Side-chain replacements in an antibody against 7,8-dihydroneopterin aldolase

The target is 7,8-dihydroneopterin aldolase from Chitinophagaceae, an enzyme of folate biosynthesis. Its site combines a short helix bearing acidic and hydrophobic side chains with neighbouring strands and loops.

Target sequence: MFVIQLNNLEFFAHHGIHEEERILGNSFIVNLSCSLKTYVDGVNKIEETVNYVSVYDIVKKRMAIPTPLLETVAKEIADEIAESDKRIQRIAVSIEKKGPPVAGMQGSVAVQYLKGF

Starting antibody Fv: VH: QVQLVQSGAEVKKPGASVKVSCKASGYTFTDALMNWVRQATGQGLEWMGWMATKDGRIGYAQKFQGRVTMTRNTSISTAYMELSSLRSEDTAVYYCAREYYVETEGGPILKQVWGQGTTVTVSS VL: QSVLTQPPSVSAAPGQKVTISCSGSSSNIGRMFVYWYQQLPGTAPKLLIYSDDERASGIPDRFSGSKSGTSATLGITGLQTGDEADYYCGTYDTSLGFAGVFGGGTKLTVL

The two are predicted to dock like this:
């Protein structure tokens, strides 16, 4: 079984429920892991894996669409990736907003979506 | 082609208020963040606050909290900044600056347009 | 004083290159787009650079912007005497609810 990880994907995007967030934007970090279903026959070829370029393109395209809730973005990313490769058994999508515009708050806010089949 | 045209120069006495207008043309007034910035003679740029023009959310600079009020009239595409309890150190040029987001094939970009400035003189 | 730190002055000869630095933090320059402004003596500020490295309309390509970490840099090549001005950087700070922040300005002298 292989797990493919796309780590620390950086995006500047305009997700948020408030107008100033949608106009000014914010920095986001996406972390993603995909695991393959155990249906490989008696020969495991190392080159038979998830196409991470295609997965990245799905993430990039969805992150470019301003969306009020990160939960929606994470779920739709996972759903689209699962549709693109039926061999995927599990997907974990994490989206972190690096500087939530909450006065006095230091650190970040993140959403993680876990999808199993 | 976006333009911001501000109201004319003002002379005020200490303790008075001033209200500066900023009229937008050549674009939809909403979907923008309208900033107000001032500059006293020989000094740097000082941010006063912004207003999100669609939903009316406001962020005032701490220094001006309680003295500044930002409003808008969307039907005439005009933003306003009112500064009360004026003092001599409020003598400055006041600018509006529109921040807006444009989608492009290379992704979204932020753009900014500045008004011409409004001189406010506070003297007895 | 200023949230963003700029050198108070820089100088170079005509035809030379100069850079102007703007230091901030992870809550502003490290996270948000940087703008640069030119202010000629006795005039209003003029936008030079937006979105870190995009030139405003009519700005010649000898002006450039860049950013690394929590610092931004304005580069000017082929210096001309008409470039003598004050230069400001600006951005937004997320830890202050997207408050606007400026550098204190840099006076460029062309000798």
């Amino acid at each position: 079984m292989f797990v493919i990880q796309l780590n620390n994907l950086e995006f500047f995007a305009h997700h948020g429920i408030h107008e100033e967030e949608r106009i000014l934007g914010n920095s986001f970090i996406v972390n993603l892991s995909c695991s393959l279903k155990t249906y490989v026959d008696g020969v495991n070829k190392i080159e038979e894996t998830v196409n991470y370029v295609s997965v990245y393109d799905i993430v990039k395209k969805r992150m470019a669409i301003p969306t009020p809730l990160l939960e929606t973005v994470a779920k739709e990313i996972a759903d689209e990736i699962a549709e693109s490769d039926k061999r995927i058994q599990r997907i974990a999508v994490s989206i972190e907003k690096k500087g939530p515009p909450v006065a006095g708050m230091q650190g970040s806010v993140a959403v993680q979506y876990l999808k199993g089949f | 082609q976006v333009q911001l045209v501000q109201s004319g120069a003002e002379v005020k006495k200490p303790g008075a208020s001033v209200k500066v207008s900023c009229k937008a043309s050549g674009y939809t007034f909403t979907d923008a963040l309208m900033n107000w910035v001032r500059q006293a003679t020989g000094q740097g740029l000082e941010w006063m606050g912004w207003m999100a023009t669609k939903d009316g959310r406001i962020g005032y600079a701490q220094k001006f909290q309680g003295r500044v009020t930002m409003t808008r009239n969307t039907s005439i595409s005009t933003a306003y900044m009112e500064l009360s309890s004026l003092r001599s150190e409020d003598t400055a040029v006041y600018y509006c600056a529109r921040e807006y987001y444009v989608e492009t094939e290379g992704g979204p970009i932020l753009k900014q347009v500045w008004g011409q400035g409004t001189t406010v003189t506070v003297s007895s | 004083q200023s949230v963003l730190t700029q050198p108070p002055s820089v100088s170079a000869a005509p035809g030379q290159k100069v850079t102007i630095s703007c230091s901030g933090s992870s809550s502003n320059i490290g996270r948000m787009f940087v703008y640069w402004y030119q202010q000629l003596p006795g005039t209003a500020p003029k936008l030079l650079i937006y979105s870190d490295d995009e030139r405003a309309s009519g700005i010649p390509d000898r002006f450039s912007g860049s950013k690394s970490g929590t610092s931004a840099t304005l580069g000017i090549t082929g210096l001309q005497t008409g470039d003598e001005a004050d230069y400001y950087c600006g951005t937004y700070d997320t830890s202050l609810g997207f408050a606007g922040v400026f550098g204190g300005g840099t006076k460029l002298t062309v000798l």

Binder residues are marked HC for the heavy chain or LC for the light chain, and are numbered sequentially along each chain, not by an antibody scheme. All structures and outcomes here are computed predictions, with no experimental test behind them. Each variant is made from the running best and compared with it, beginning with the starting design.

What happens with HC Y101R/LC Y92A?

Prediction: The variant ranks far lower. In the running best, HC Tyr101 lies against target His14, and LC Tyr92 against target Leu24. With one ring exchanged for a flexible cation and the other cut to a methyl group, no reliable complex is predicted. Lost aromatic packing is a likely cause, though the two effects cannot be separated.

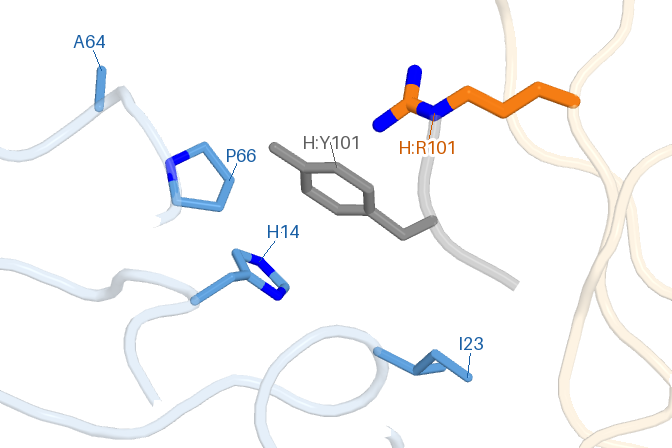
HC Y101R is overlaid on the earlier pose, with the old side chain gray, the new one orange, and target His14, Ile23, Ala64 and Pro66 blue. Each close-up shows one of several predicted models, with close polar atoms joined by dashes; only those that persist from model to model count as bonds in the text.

How does HC L33Y/Y101F compare?

Prediction: It is far inferior by the score. HC Leu33 fits against Glu20, Ile23 and Leu24 on the target helix, where tyrosine may be too bulky. Phenylalanine at HC 101 keeps the ring that meets target His14 but drops the hydroxyl. The variant's placement is too uncertain to show which matters.

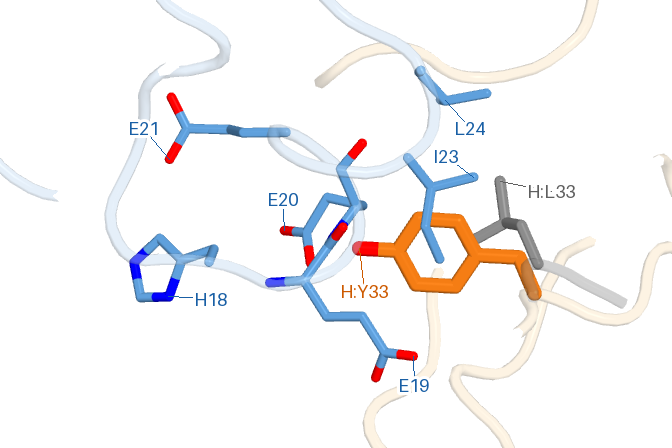
HC L33Y is laid onto the earlier pose near target Glu20, Ile23 and Leu24.

Where does HC A32S/LC M32F rank?

Prediction: It ranks much worse. HC Ala32 only grazes target Glu19 and Ile23, while LC Met32 rests on target Leu24. A rigid ring may not fit where methionine can bend, but serine also adds polarity, and there is no dependable pose to inspect.

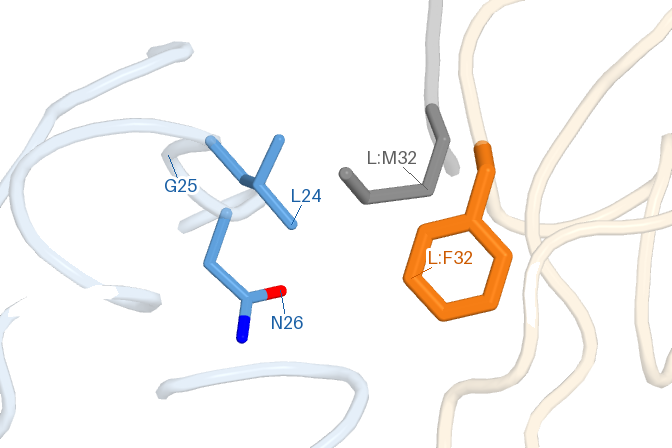
LC M32F is superimposed on the earlier pose beside target Leu24, Gly25 and Asn26.

What follows from HC R57D/LC F33I?

Prediction: This pair ranks far lower. HC Arg57 forms a salt bridge with target Glu20 and a hydrogen bond with His18, and LC Phe33 touches target Phe12. The new contacts are uncertain, but aspartate would plausibly turn attraction to Glu20 into repulsion. The isoleucine's share is unknown.

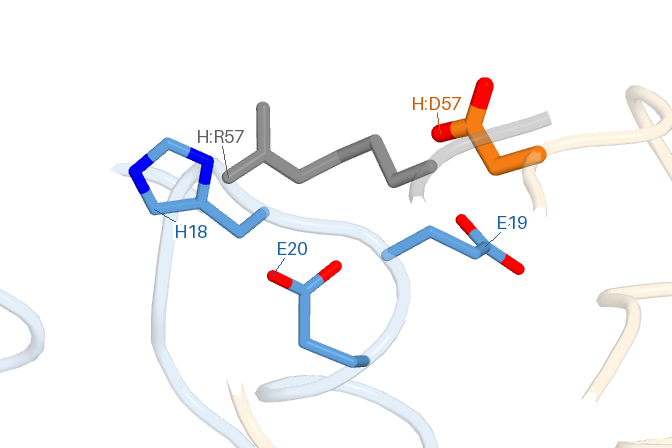
HC R57D is shown with target His18, Glu19 and Glu20.

How does HC A52K/LC T94M fare?

Prediction: By the score, it is greatly inferior. HC Ala52 sits against target Glu19, and LC Thr94 against target Gly99. Both replacements are longer, and the antibody no longer has a well-defined position. Crowding may outweigh any attraction between lysine and the acidic helix.

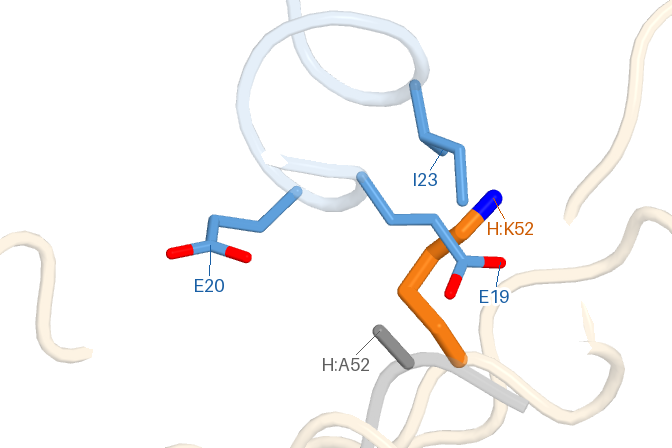
HC A52K is overlaid on the earlier pose near target Glu19, Glu20 and Ile23.

What does HC L33Y/R57M do?

Prediction: The design ranks far worse. Tyrosine again replaces the leucine facing the target helix, while methionine has much of arginine's length but no charge to pair with target Glu20. Either change could explain why no trustworthy complex emerges.

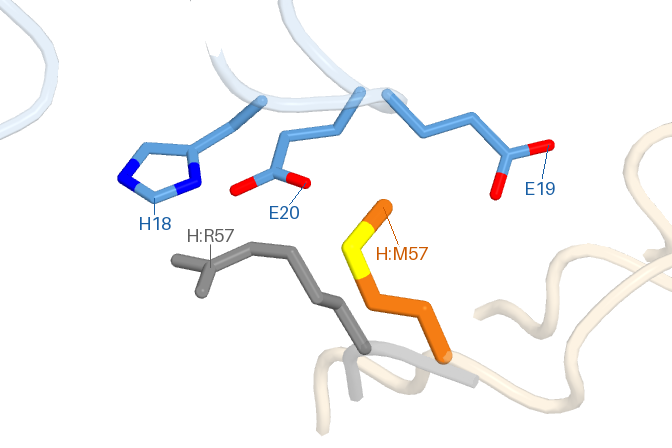
HC R57M is placed on the earlier pose with target His18, Glu19 and Glu20.

What about HC R57Y alone?

Prediction: It ranks much lower. This single replacement is enough to leave the pose unresolved. Tyrosine can pack and form hydrogen bonds, but it cannot reproduce the salt bridge to target Glu20, suggesting that arginine's charge, its shape or both are important here.

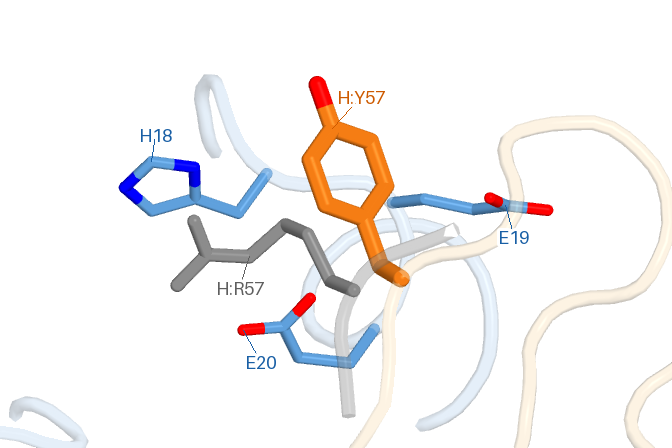
HC R57Y is laid onto the earlier pose beside target His18, Glu19 and Glu20.

How does HC E103M/LC M32I rank?

Prediction: The variant is far inferior by the score. HC Glu103 has no lasting contact with the target, whereas LC Met32 meets target Leu24. Branched isoleucine may fit that spot poorly, or removing the glutamate may disturb CDR-H3 indirectly. Without a credible pose, both remain possible.

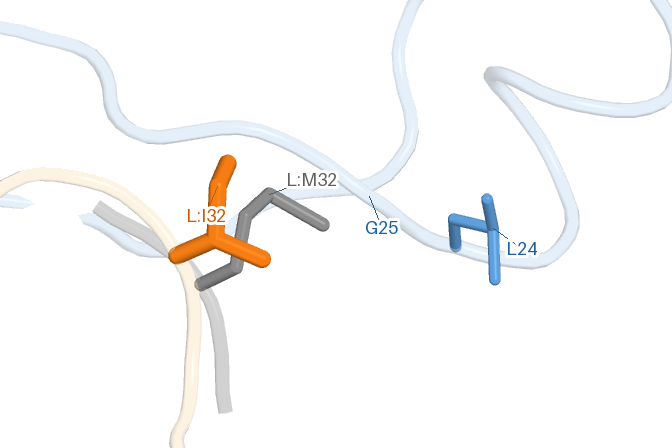
LC M32I is overlaid on the earlier pose next to target Leu24 and Gly25.

What is the effect of HC D55S?

Prediction: It ranks higher and becomes the running best. HC Asp55, in CDR-H2, hydrogen-bonds with target Glu19 but also brings a negative charge close to that acidic residue. Serine keeps the packing and the bond from its own backbone, and its hydroxyl bonds to the Glu19 side chain, where aspartate reaches the backbone. The gain probably comes from removing repulsion while retaining a small polar partner.

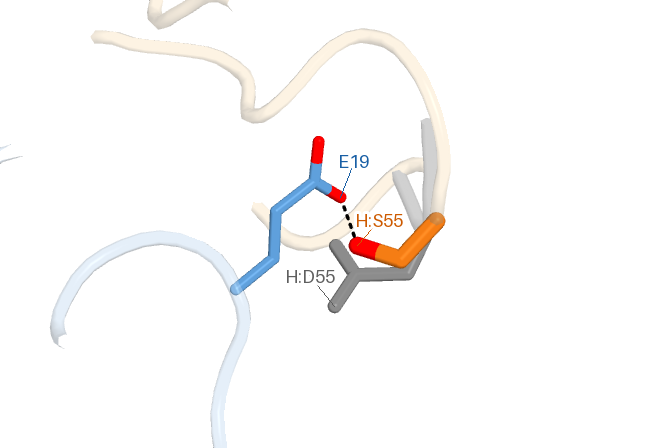
HC D55S is shown with target Glu19.

With HC Ser55 carried forward, how does LC S95L/F98Q compare?

Prediction: It ranks worse. LC Ser95 only skims the target loop around Gly104, while leucine lies against Gly104 and Gln106 and makes a backbone hydrogen bond to Gly104. LC Phe98 spans target Glu20, Glu21, Leu24 and Pro101. Glutamine keeps the last two and bonds to the Gly99 backbone, but gives up both glutamates. HC Glu99 also loses contact with target Leu24. The added bonds apparently do not repay the lost packing.

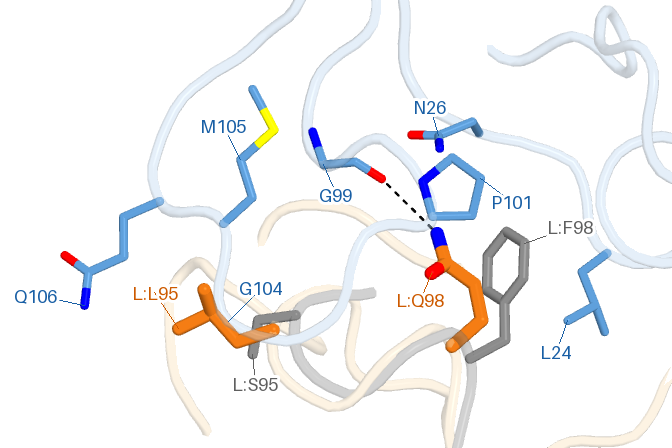
LC S95L/F98Q appears with target Leu24, Gly99, Pro101, Gly104 and Gln106.

What happens with HC R57K/LC T94Y?

Prediction: The result ranks far lower. Lysine preserves the charge facing target Glu20 but lacks arginine's flat, branched head. Tyrosine puts a large ring where LC Thr94 now hydrogen-bonds to the target Gly99 backbone. The complex cannot be modelled with confidence, and this pairing leaves open whether lysine alone would be tolerated.

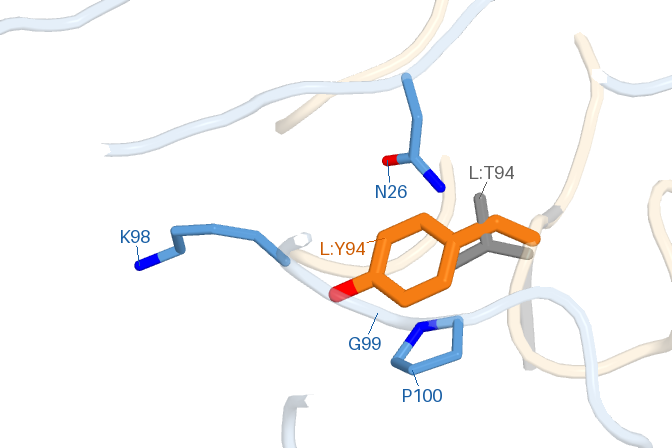
LC T94Y is superimposed on the earlier pose near target Asn26, Lys98, Gly99 and Pro100.

Where does HC Y101W/L110M rank?

Prediction: It is superior by the score, and both CDR-H3 replacements join the running best. HC Tyr101 lies against target His14 and Ile23. Tryptophan keeps these contacts, reaches Pro66, and hydrogen-bonds to His14 and the Arg22 backbone. HC Met110 settles against target Leu24, which leucine only brushes in the preceding running best. Fuller coverage of this surface probably helps, though neither replacement can be credited alone.

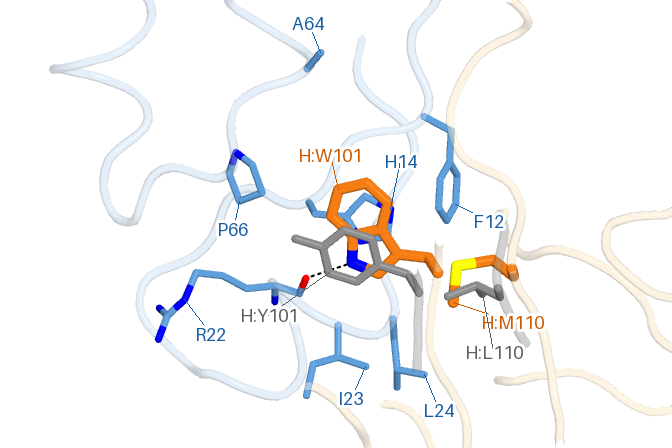
HC Y101W/L110M is shown with target His14, Arg22, Ile23, Leu24 and Pro66.

How does LC F33W/Y92F fare?

Prediction: This variant ranks lower. LC Trp33 still meets target Phe12, and LC Phe92 still meets target Leu24, so the local contacts do not explain the result. Elsewhere, LC Thr94 gains packing with target Gly99, but HC Ser55 and HC Glu99 lose theirs with target Glu19 and Leu24 respectively, and HC Trp101 loses its bond to target His14. The altered rings may shift how the whole antibody sits.

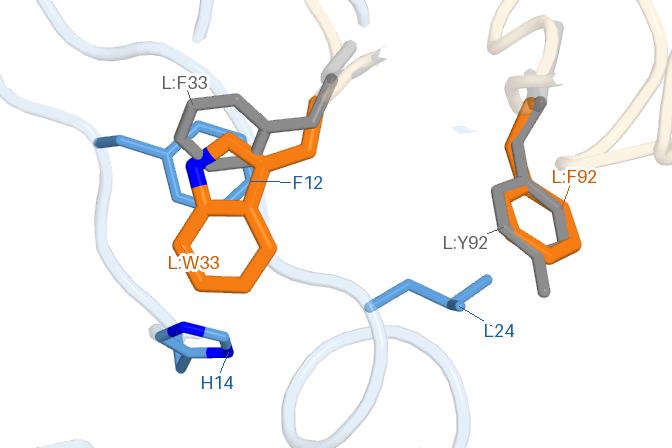
LC F33W/Y92F appears with target Phe12, His14 and Leu24.

What does LC T94A do?

Prediction: It is inferior by the score. In the running best, LC Thr94 makes only glancing contact with target Asn26 and the loop from Gly99 to Val102, and alanine makes no stable contact. LC Arg31 gains a hydrogen bond to target Asn26, but LC Ser95 loses a backbone bond with target Gly104, and LC Phe98 loses its packing with target Glu20. Threonine may therefore help hold CDR-L3 in position.

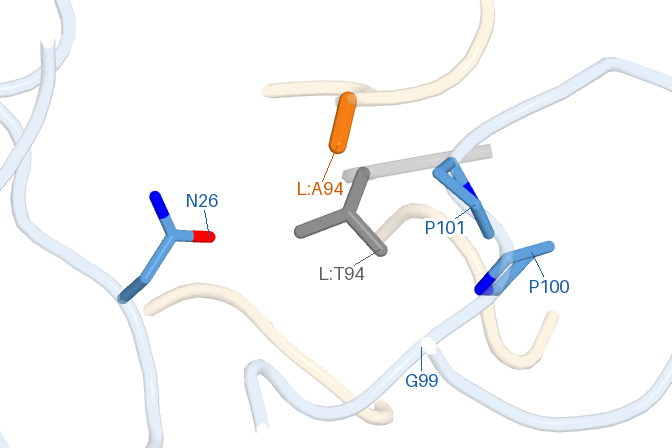
LC T94A is shown with target Asn26, Gly99, Pro100 and Pro101.

What follows from HC W101N/LC F98D?

Prediction: The pair ranks far worse. HC Trp101 covers target His14, Ile23 and Pro66, and LC Phe98 bridges the target helix and Pro101. Small polar side chains would cover much less, and aspartate would bring negative charge near target Glu20 and Glu21. These changes plausibly explain the absence of a convincing pose.

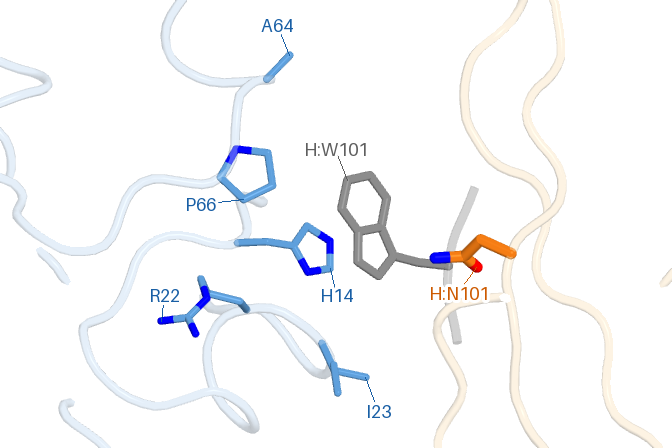
HC W101N is overlaid on the earlier pose near target His14, Arg22, Ile23 and Pro66.

How does HC T30Y/LC F33L compare?

Prediction: It ranks better, and both replacements are kept. HC Tyr30, like threonine, scarcely reaches target Glu19, and LC Leu33 takes over the contact with target Phe12. Elsewhere, LC Met32 gains packing with target Gly25, and HC Trp101 bonds to the target Ile23 backbone in place of His14 and Arg22. HC Glu99 loses target Leu24, and HC Asp31 comes near the like charge of target Glu19. These mixed changes do not clearly explain the gain.

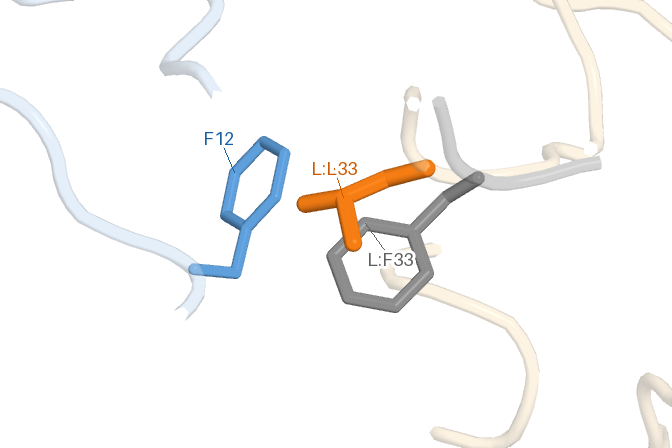
LC F33L is shown with target Phe12.

The overall best design carries HC T30Y/D55S/Y101W/L110M and LC F33L. It ranks far higher than the start, and its interface is predicted with confidence.

Final sequence: VH: QVQLVQSGAEVKKPGASVKVSCKASGYTFYDALMNWVRQATGQGLEWMGWMATKSGRIGYAQKFQGRVTMTRNTSISTAYMELSSLRSEDTAVYYCAREYWVETEGGPIMKQVWGQGTTVTVSS VL: QSVLTQPPSVSAAPGQKVTISCSGSSSNIGRMLVYWYQQLPGTAPKLLIYSDDERASGIPDRFSGSKSGTSATLGITGLQTGDEADYYCGTYDTSLGFAGVFGGGTKLTVL

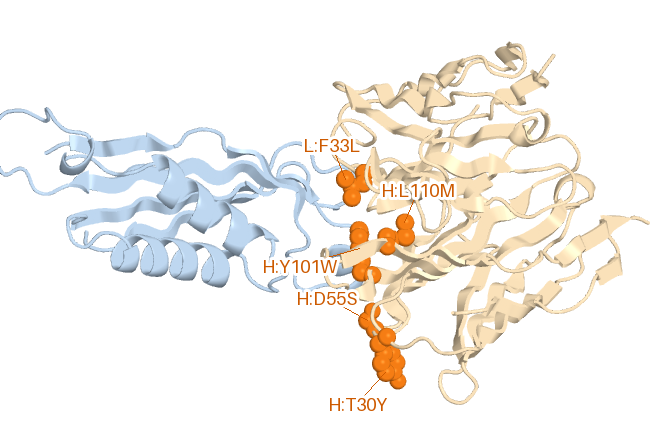
The whole final complex is shown with the target pale blue, the binder pale orange, and side chains that differ from the start as orange spheres.

At the acidic end of the target helix, the predictions favor arginine at HC 57 to pair with Glu20, and a small, neutral hydrogen-bonding residue, serine, at HC 55 beside Glu19. They also favor broad aromatic side chains at two positions: tryptophan at HC 101 over target His14 and Ile23, and phenylalanine at LC 98 between the helix and target Pro101.

Around target Leu24, the preferred designs keep hydrophobic packing from HC Leu33, LC Met32 and LC Tyr92, while leucine at LC 33 suffices against target Phe12. HC Met110 and HC Tyr30 each arrive with another replacement and have no firm contact in the final model, so their own value is uncertain.

The predictions argue against negative charge at HC 55, HC 57 or LC 98, and against trimming LC Thr94 to alanine. More tentatively, since the evidence comes from paired replacements, they disfavor extra bulk at HC 33, HC 52 and LC 94, and rigid or branched side chains at LC 32.